# Tuning an antibody against a thioredoxin family protein

The target is a thioredoxin family protein from the PVC group of bacteria, possibly a single domain of the full protein.

Its sequence is: MSKTYQIHVFGKPGCDKCHTLNGRLDDLLQEAEWADFEKLYHDLETENGLVEFCEAECLNPQRVPGFYISKANPATGEQEPLPNPQPGSAEAPGGASALYTWLGLQTDYSGAGRGVITPRMIEAVLRQAKAL

The binder, an antibody Fv, starts as: VH: QVQLQQSGAELVKPGASVKISCKASGVTLIFYAFNWVKQRPGKGLEWIGQIKTDSGYTNYNGKFKGKATLTADKSSSTAYMQLSSLSSEDSAVYFCAREDLSSIYYGMDYWGQGTSVTVSS VL: DIQMTQTTSSLSASLGDRVTISCRASQDRYYEVNWYQQKPDGTVKLLIYYASRLQSGVPSRFSGSGSGTDYSLTISNLEQEDIATYFCQQDYSRTWTFGGGTKLEIK

The site combines a helix running from Pro119 to Ala131, the loop before it carrying Arg114 and Thr118, and a patch around Arg24, Glu31 and Glu33. Binder residues carry H: or L: for the heavy or light chain, while target residues have no prefix. Numbering is sequential along each chain.

All structures and binding effects here are computed, not measured, and may be mistaken. Each design is built on and compared with the incumbent, the best design so far.

## 1. L:Y30E, L:Y31G and L:R94K

In CDR-L1, L:Tyr30 grazes Arg24, Val116 and Thr118, while L:Tyr31 rests on Arg114 and Val116. L:Arg94 in CDR-L3 pairs with Glu31. Could these changes cost the binder some grip?

No, the predicted grip tightens, and this becomes the incumbent. L:Glu30 forms a salt bridge with Arg24, and L:Lys94 keeps the one with Glu31. L:Gly31 hardly meets Arg114, which gains a hydrogen bond to the backbone of framework residue L:Gly66. Better charge pairing and less bulk may both help, though their effects cannot be separated.

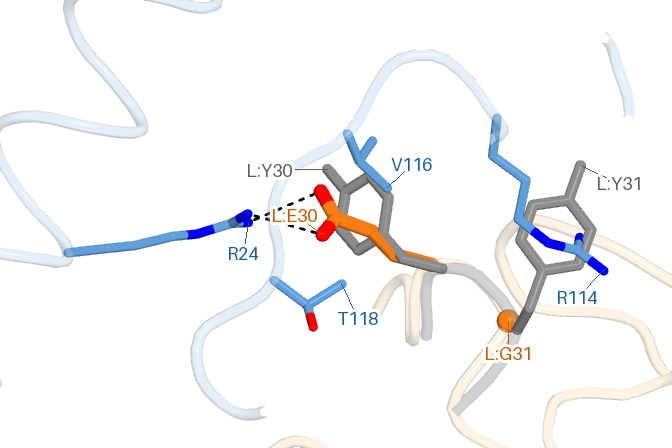
L:Y30E and L:Y31G near Arg24, Arg114, Val116 and Thr118, with old side chains gray, new ones orange and target residues blue. Each close-up shows one of several predicted models, with close polar atoms joined by dashes; some don't hold up in repeat predictions, and the text doesn't count them.

## 2. H:I104L and L:Y92L

H:Ile104 in CDR-H3 lies against Met121. L:Tyr92 in CDR-L3 hydrogen-bonds to Arg24 and covers Thr118 and Pro119. Does binding drop with leucine at both?

No, predicted binding climbs, giving a new incumbent. H:Leu104 reaches Gly94 and Leu105 as well as Met121, while L:Leu92 retains only Thr118. Leucine branches farther from the backbone than isoleucine and may fit the hydrophobic patch better, but neither change is tested alone.

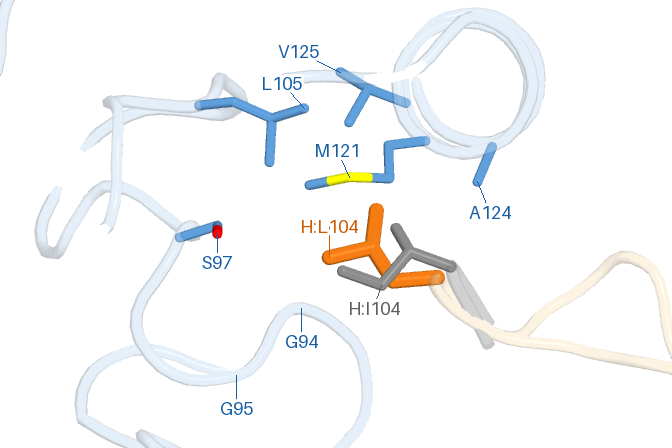
H:I104L beside Gly94, Leu105 and Met121.

## 3. H:Y105F and L:A51D

H:Tyr105 in CDR-H3 leans on Met121, and L:Ala51 in CDR-L2 brushes Arg114. Could this pair give a tighter hold?

No, the modelled hold is far looser. L:Asp51 bridges to Arg114, but the binder shifts and H:Phe105 finds no steady contact. The hydrogen bonds from L:Glu32 to Thr118 and L:Gly66 to Arg114 disappear. The new charge pair may come at the expense of the surrounding fit.

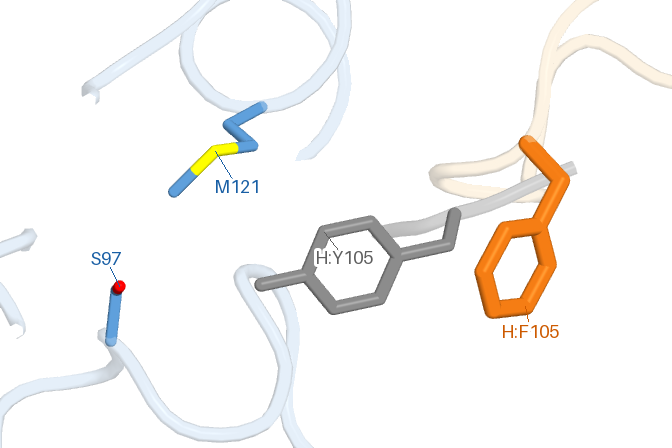
H:Y105F near Ser97 and Met121.

## 4. L:E32P

L:Glu32 in CDR-L1 hydrogen-bonds to Thr118 and lies against Arg120. Would you keep a proline here or drop it?

Either way: predicted binding hardly shifts, so the incumbent stays. L:Pro32 settles on Arg114, L:Glu30 swaps Arg24 for Lys17, and L:Asp91 loses its salt bridge with Arg120. The backbone of L:Arg29 picks up Arg24, so gains and losses may cancel.

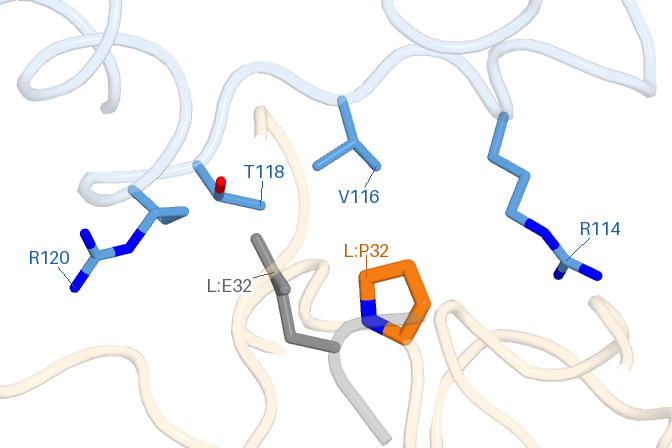
L:E32P among Arg114, Val116, Thr118 and Arg120.

## 5. H:K52E

H:Lys52 in CDR-H2 forms salt bridges with Glu33 and Glu123, yet sits near the like-charged Arg127. Would reversing its charge strengthen the grip?

No, the prediction is far weaker, and no reliable binding arrangement emerges. A glutamate would face two acidic residues, which probably outweighs any attraction to Arg127.

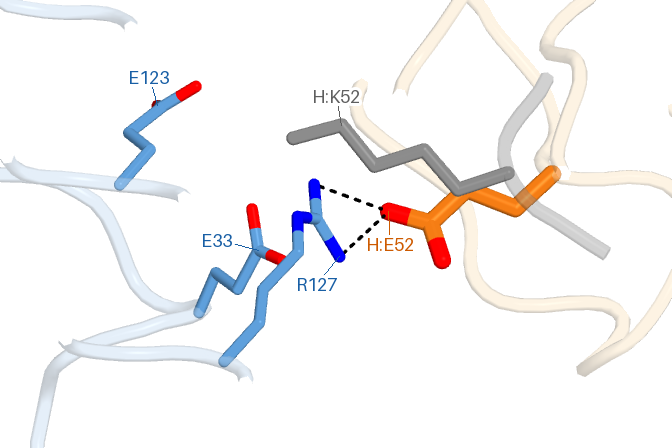
H:K52E with Glu33, Glu123 and Arg127.

## 6. H:K52R and L:L92F

H:Lys52 pairs with Glu33 and Glu123, and L:Leu92 touches Thr118. Could larger side chains cost some grip?

No, the computed grip stays much as before, and the incumbent stands. H:Arg52 holds Glu33 but not Glu123, while L:Phe92 rests on Pro119. Keeping the positive charge seems to preserve what matters at H:52.

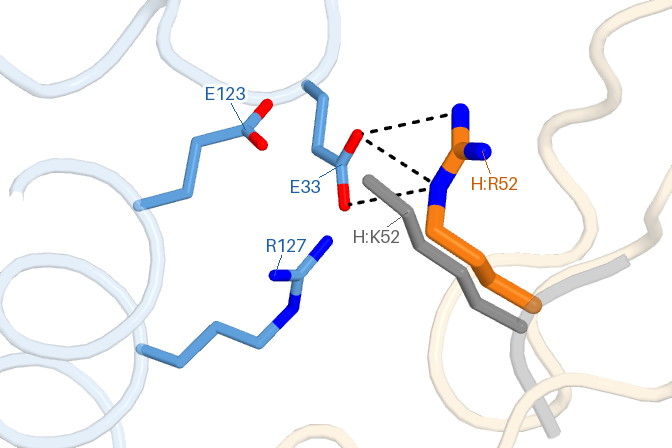
H:K52R with Glu33, Glu123 and Arg127.

## 7. H:F31R and L:R53L

H:Phe31 in CDR-H1 lies on Arg127 and Ala131, while L:Arg53 in CDR-L2 skims Ala112. Judge this design: does binding drop?

Yes, predicted binding drops sharply. H:Arg31 puts a positive charge beside Arg127, and L:Leu53 has no lasting contact. H:Lys52 and H:Tyr57 both stop packing against Glu33. Repulsion is a plausible cause, although the light-chain change may contribute.

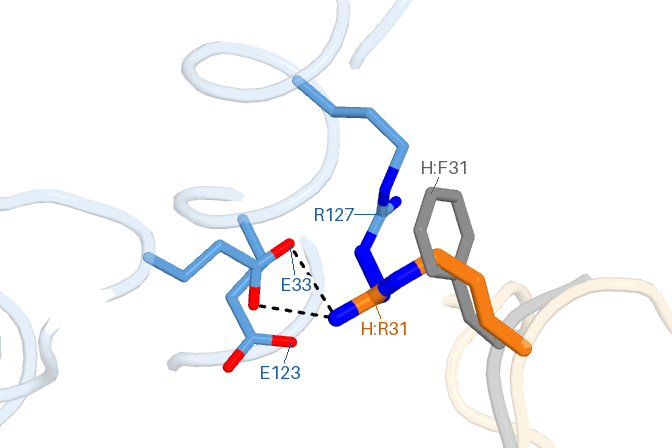
H:F31R near Glu33, Glu123 and Arg127, with the old binder laid onto the new pose.

## 8. H:K52V, L:G31I and L:S52P

H:Lys52 bridges its two glutamates, L:Gly31 sits at the edge of Arg114, and L:Ser52 in CDR-L2 hydrogen-bonds to that arginine. Could three nonpolar replacements tighten the hold?

No, the expected hold is much looser, and the binder moves. H:Val52 only grazes Glu33, L:Pro52 only grazes Arg114, and L:Ile31 makes no steady contact. The design appears to give up polar anchors on both chains without packing in their place.

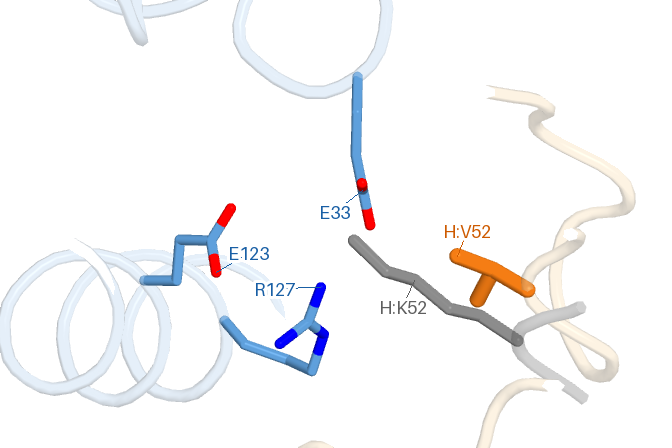
H:K52V with Glu33, Glu123 and Arg127.

## 9. H:F31P, H:K52I and H:S55N

H:Phe31 covers Arg127 and Ala131, H:Lys52 pairs with Glu33 and Glu123, and H:Ser55 in CDR-H2 lightly meets Glu33. Keep this design or drop it?

Drop it: predicted binding suffers badly, with no dependable placement on the target. The blame cannot be divided, but every design lacking a positive charge at H:52 has fared very poorly.

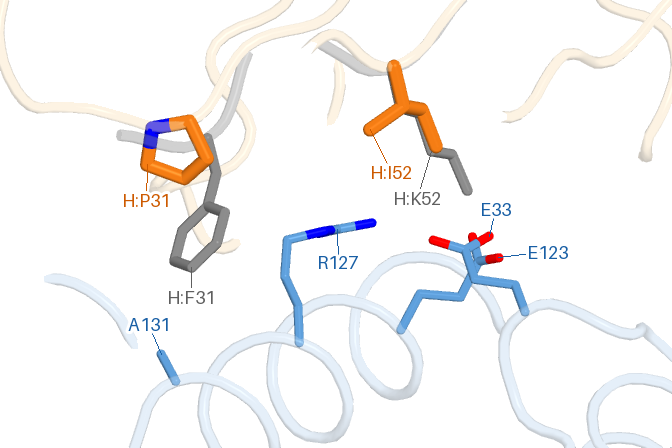
H:K52I and H:F31P near Glu33, Glu123, Arg127 and Ala131, with the variant laid onto the earlier design's pose.

## 10. H:F31Y

Would adding a hydroxyl to H:Phe31, which sits on Arg127 and Ala131, strengthen the grip?

No, computed binding stays roughly where it was, and the change is not carried forward. H:Tyr31 touches the same residues, suggesting that the ring does the work.

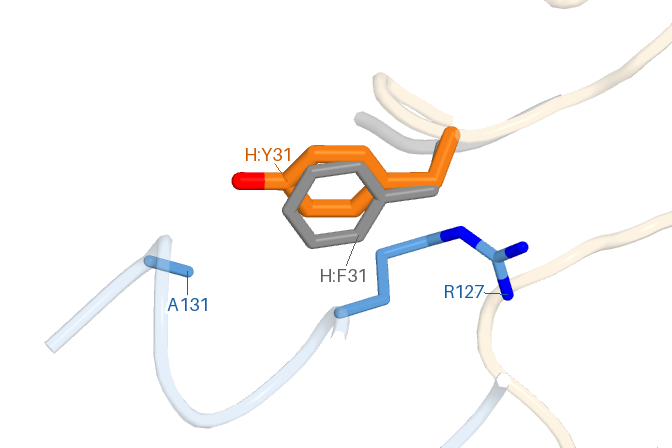
H:F31Y against Arg127 and Ala131.

## 11. H:F31Y, L:Y50M and L:A51E

H:Phe31 rests on Arg127 and Ala131. In CDR-L2, L:Tyr50 presses on Arg114 and L:Ala51 just reaches it. Could this combination cost some grip?

Yes, the predicted grip loosens greatly. L:Glu51 pairs with Arg114, but L:Met50 scarcely touches it, the binder shifts, and H:Tyr31 loses its footing. The same two hydrogen bonds vanish as in design 3. Since H:F31Y alone is neutral, suspicion falls on the light-chain pair.

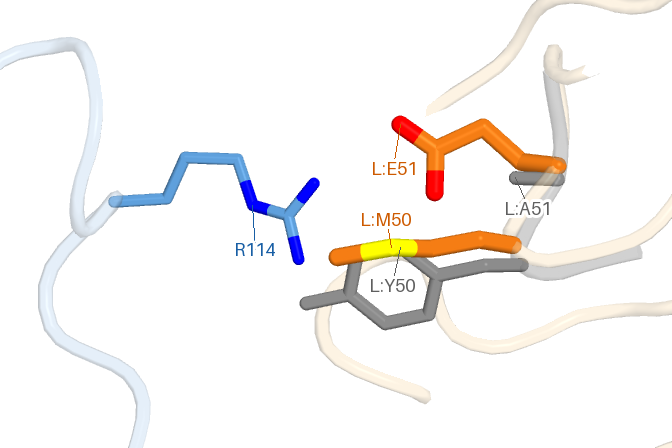
L:Y50M and L:A51E beside Arg114, with the old binder laid onto the new pose.

## 12. L:S52W

L:Ser52 hydrogen-bonds to Arg114. Judge the tryptophan design: does binding fall?

Yes, modelled binding falls. L:Trp52 lies on Ala112 instead, and that contact apparently cannot repay the lost hydrogen bond.

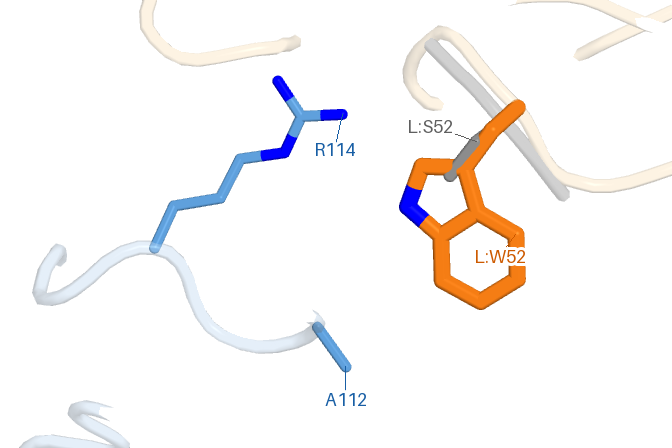
L:S52W near Ala112 and Arg114.

## 13. H:L104F and H:Y105F

H:Leu104 contacts Gly94, Leu105 and Met121, and H:Tyr105 shares Met121. Could two phenylalanines hold tighter?

No, the predicted hold is similar, so the incumbent remains. H:Phe104 extends to Ala124 and Val125 without evident benefit, and H:Phe105 stays on Met121. Tolerance of H:Y105F here makes L:A51D the likelier problem in design 3.

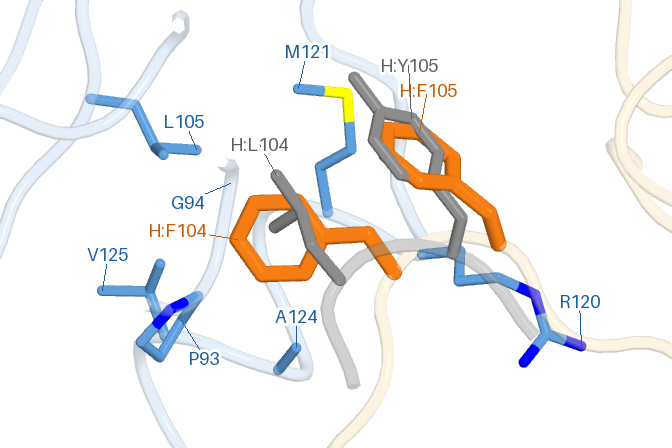
H:L104F and H:Y105F around Leu105, Met121, Ala124 and Val125.

## 14. H:Y106S

H:Tyr106 in CDR-H3 lies along Arg120 and can hydrogen-bond to its backbone. Would you keep a serine here or drop it?

Keep it: predicted binding improves, making this the incumbent. H:Ser106 hardly touches Arg120, and L:Asp91 and L:Trp96 stop packing against it too. These losses do not explain the gain, though a smaller neighbor might let the arginine settle among the binder's acidic residues.

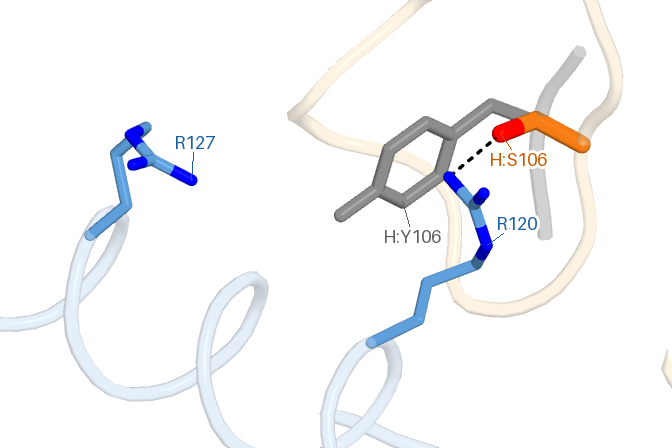
H:Y106S near Arg120 and Arg127.

## What this target wants

Design 14 is the best overall, predicted to bind far better than the start and modelled with a confident interface. It carries L:Y30E, L:Y31G, L:Y92L, L:R94K, H:I104L and H:Y106S.

Its sequence is: VH: QVQLQQSGAELVKPGASVKISCKASGVTLIFYAFNWVKQRPGKGLEWIGQIKTDSGYTNYNGKFKGKATLTADKSSSTAYMQLSSLSSEDSAVYFCAREDLSSLYSGMDYWGQGTSVTVSS VL: DIQMTQTTSSLSASLGDRVTISCRASQDREGEVNWYQQKPDGTVKLLIYYASRLQSGVPSRFSGSGSGTDYSLTISNLEQEDIATYFCQQDLSKTWTFGGGTKLEIK

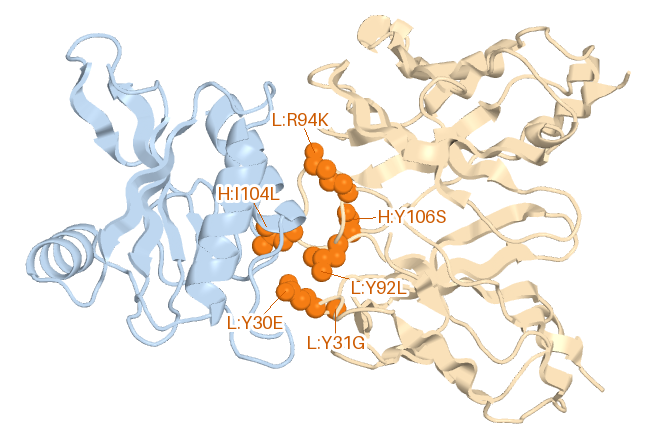
The final complex, with the target pale blue, the binder pale orange and side chains that differ from the start as orange spheres.

The predictions favor well-placed opposite charges. H:52 needs a positive side chain for Glu33, with lysine also reaching Glu123, and L:Lys94 pairs with Glu31. In the final model, L:Glu30 meets Arg24, H:Asp54 meets Arg127, and H:Glu99, L:Glu32 and L:Asp91 surround Arg120, where a small serine at H:106 is preferred to tyrosine.

For packing, they favor an uncharged ring at H:31 over Arg127 and Ala131, leucine or phenylalanine at H:104 against Leu105 and Met121, and an aromatic at H:105. Arg114 appears best served by L:Tyr50, the hydroxyl of L:Ser52 and the backbone of L:Gly66, with small residues at L:31 and L:51.

The predictions argue against removing the positive charge at H:52 or putting bulk at L:52. Less certainly, because other changes accompany them, they disfavor arginine at H:31 and an acid at L:51, even though that acid makes a salt bridge.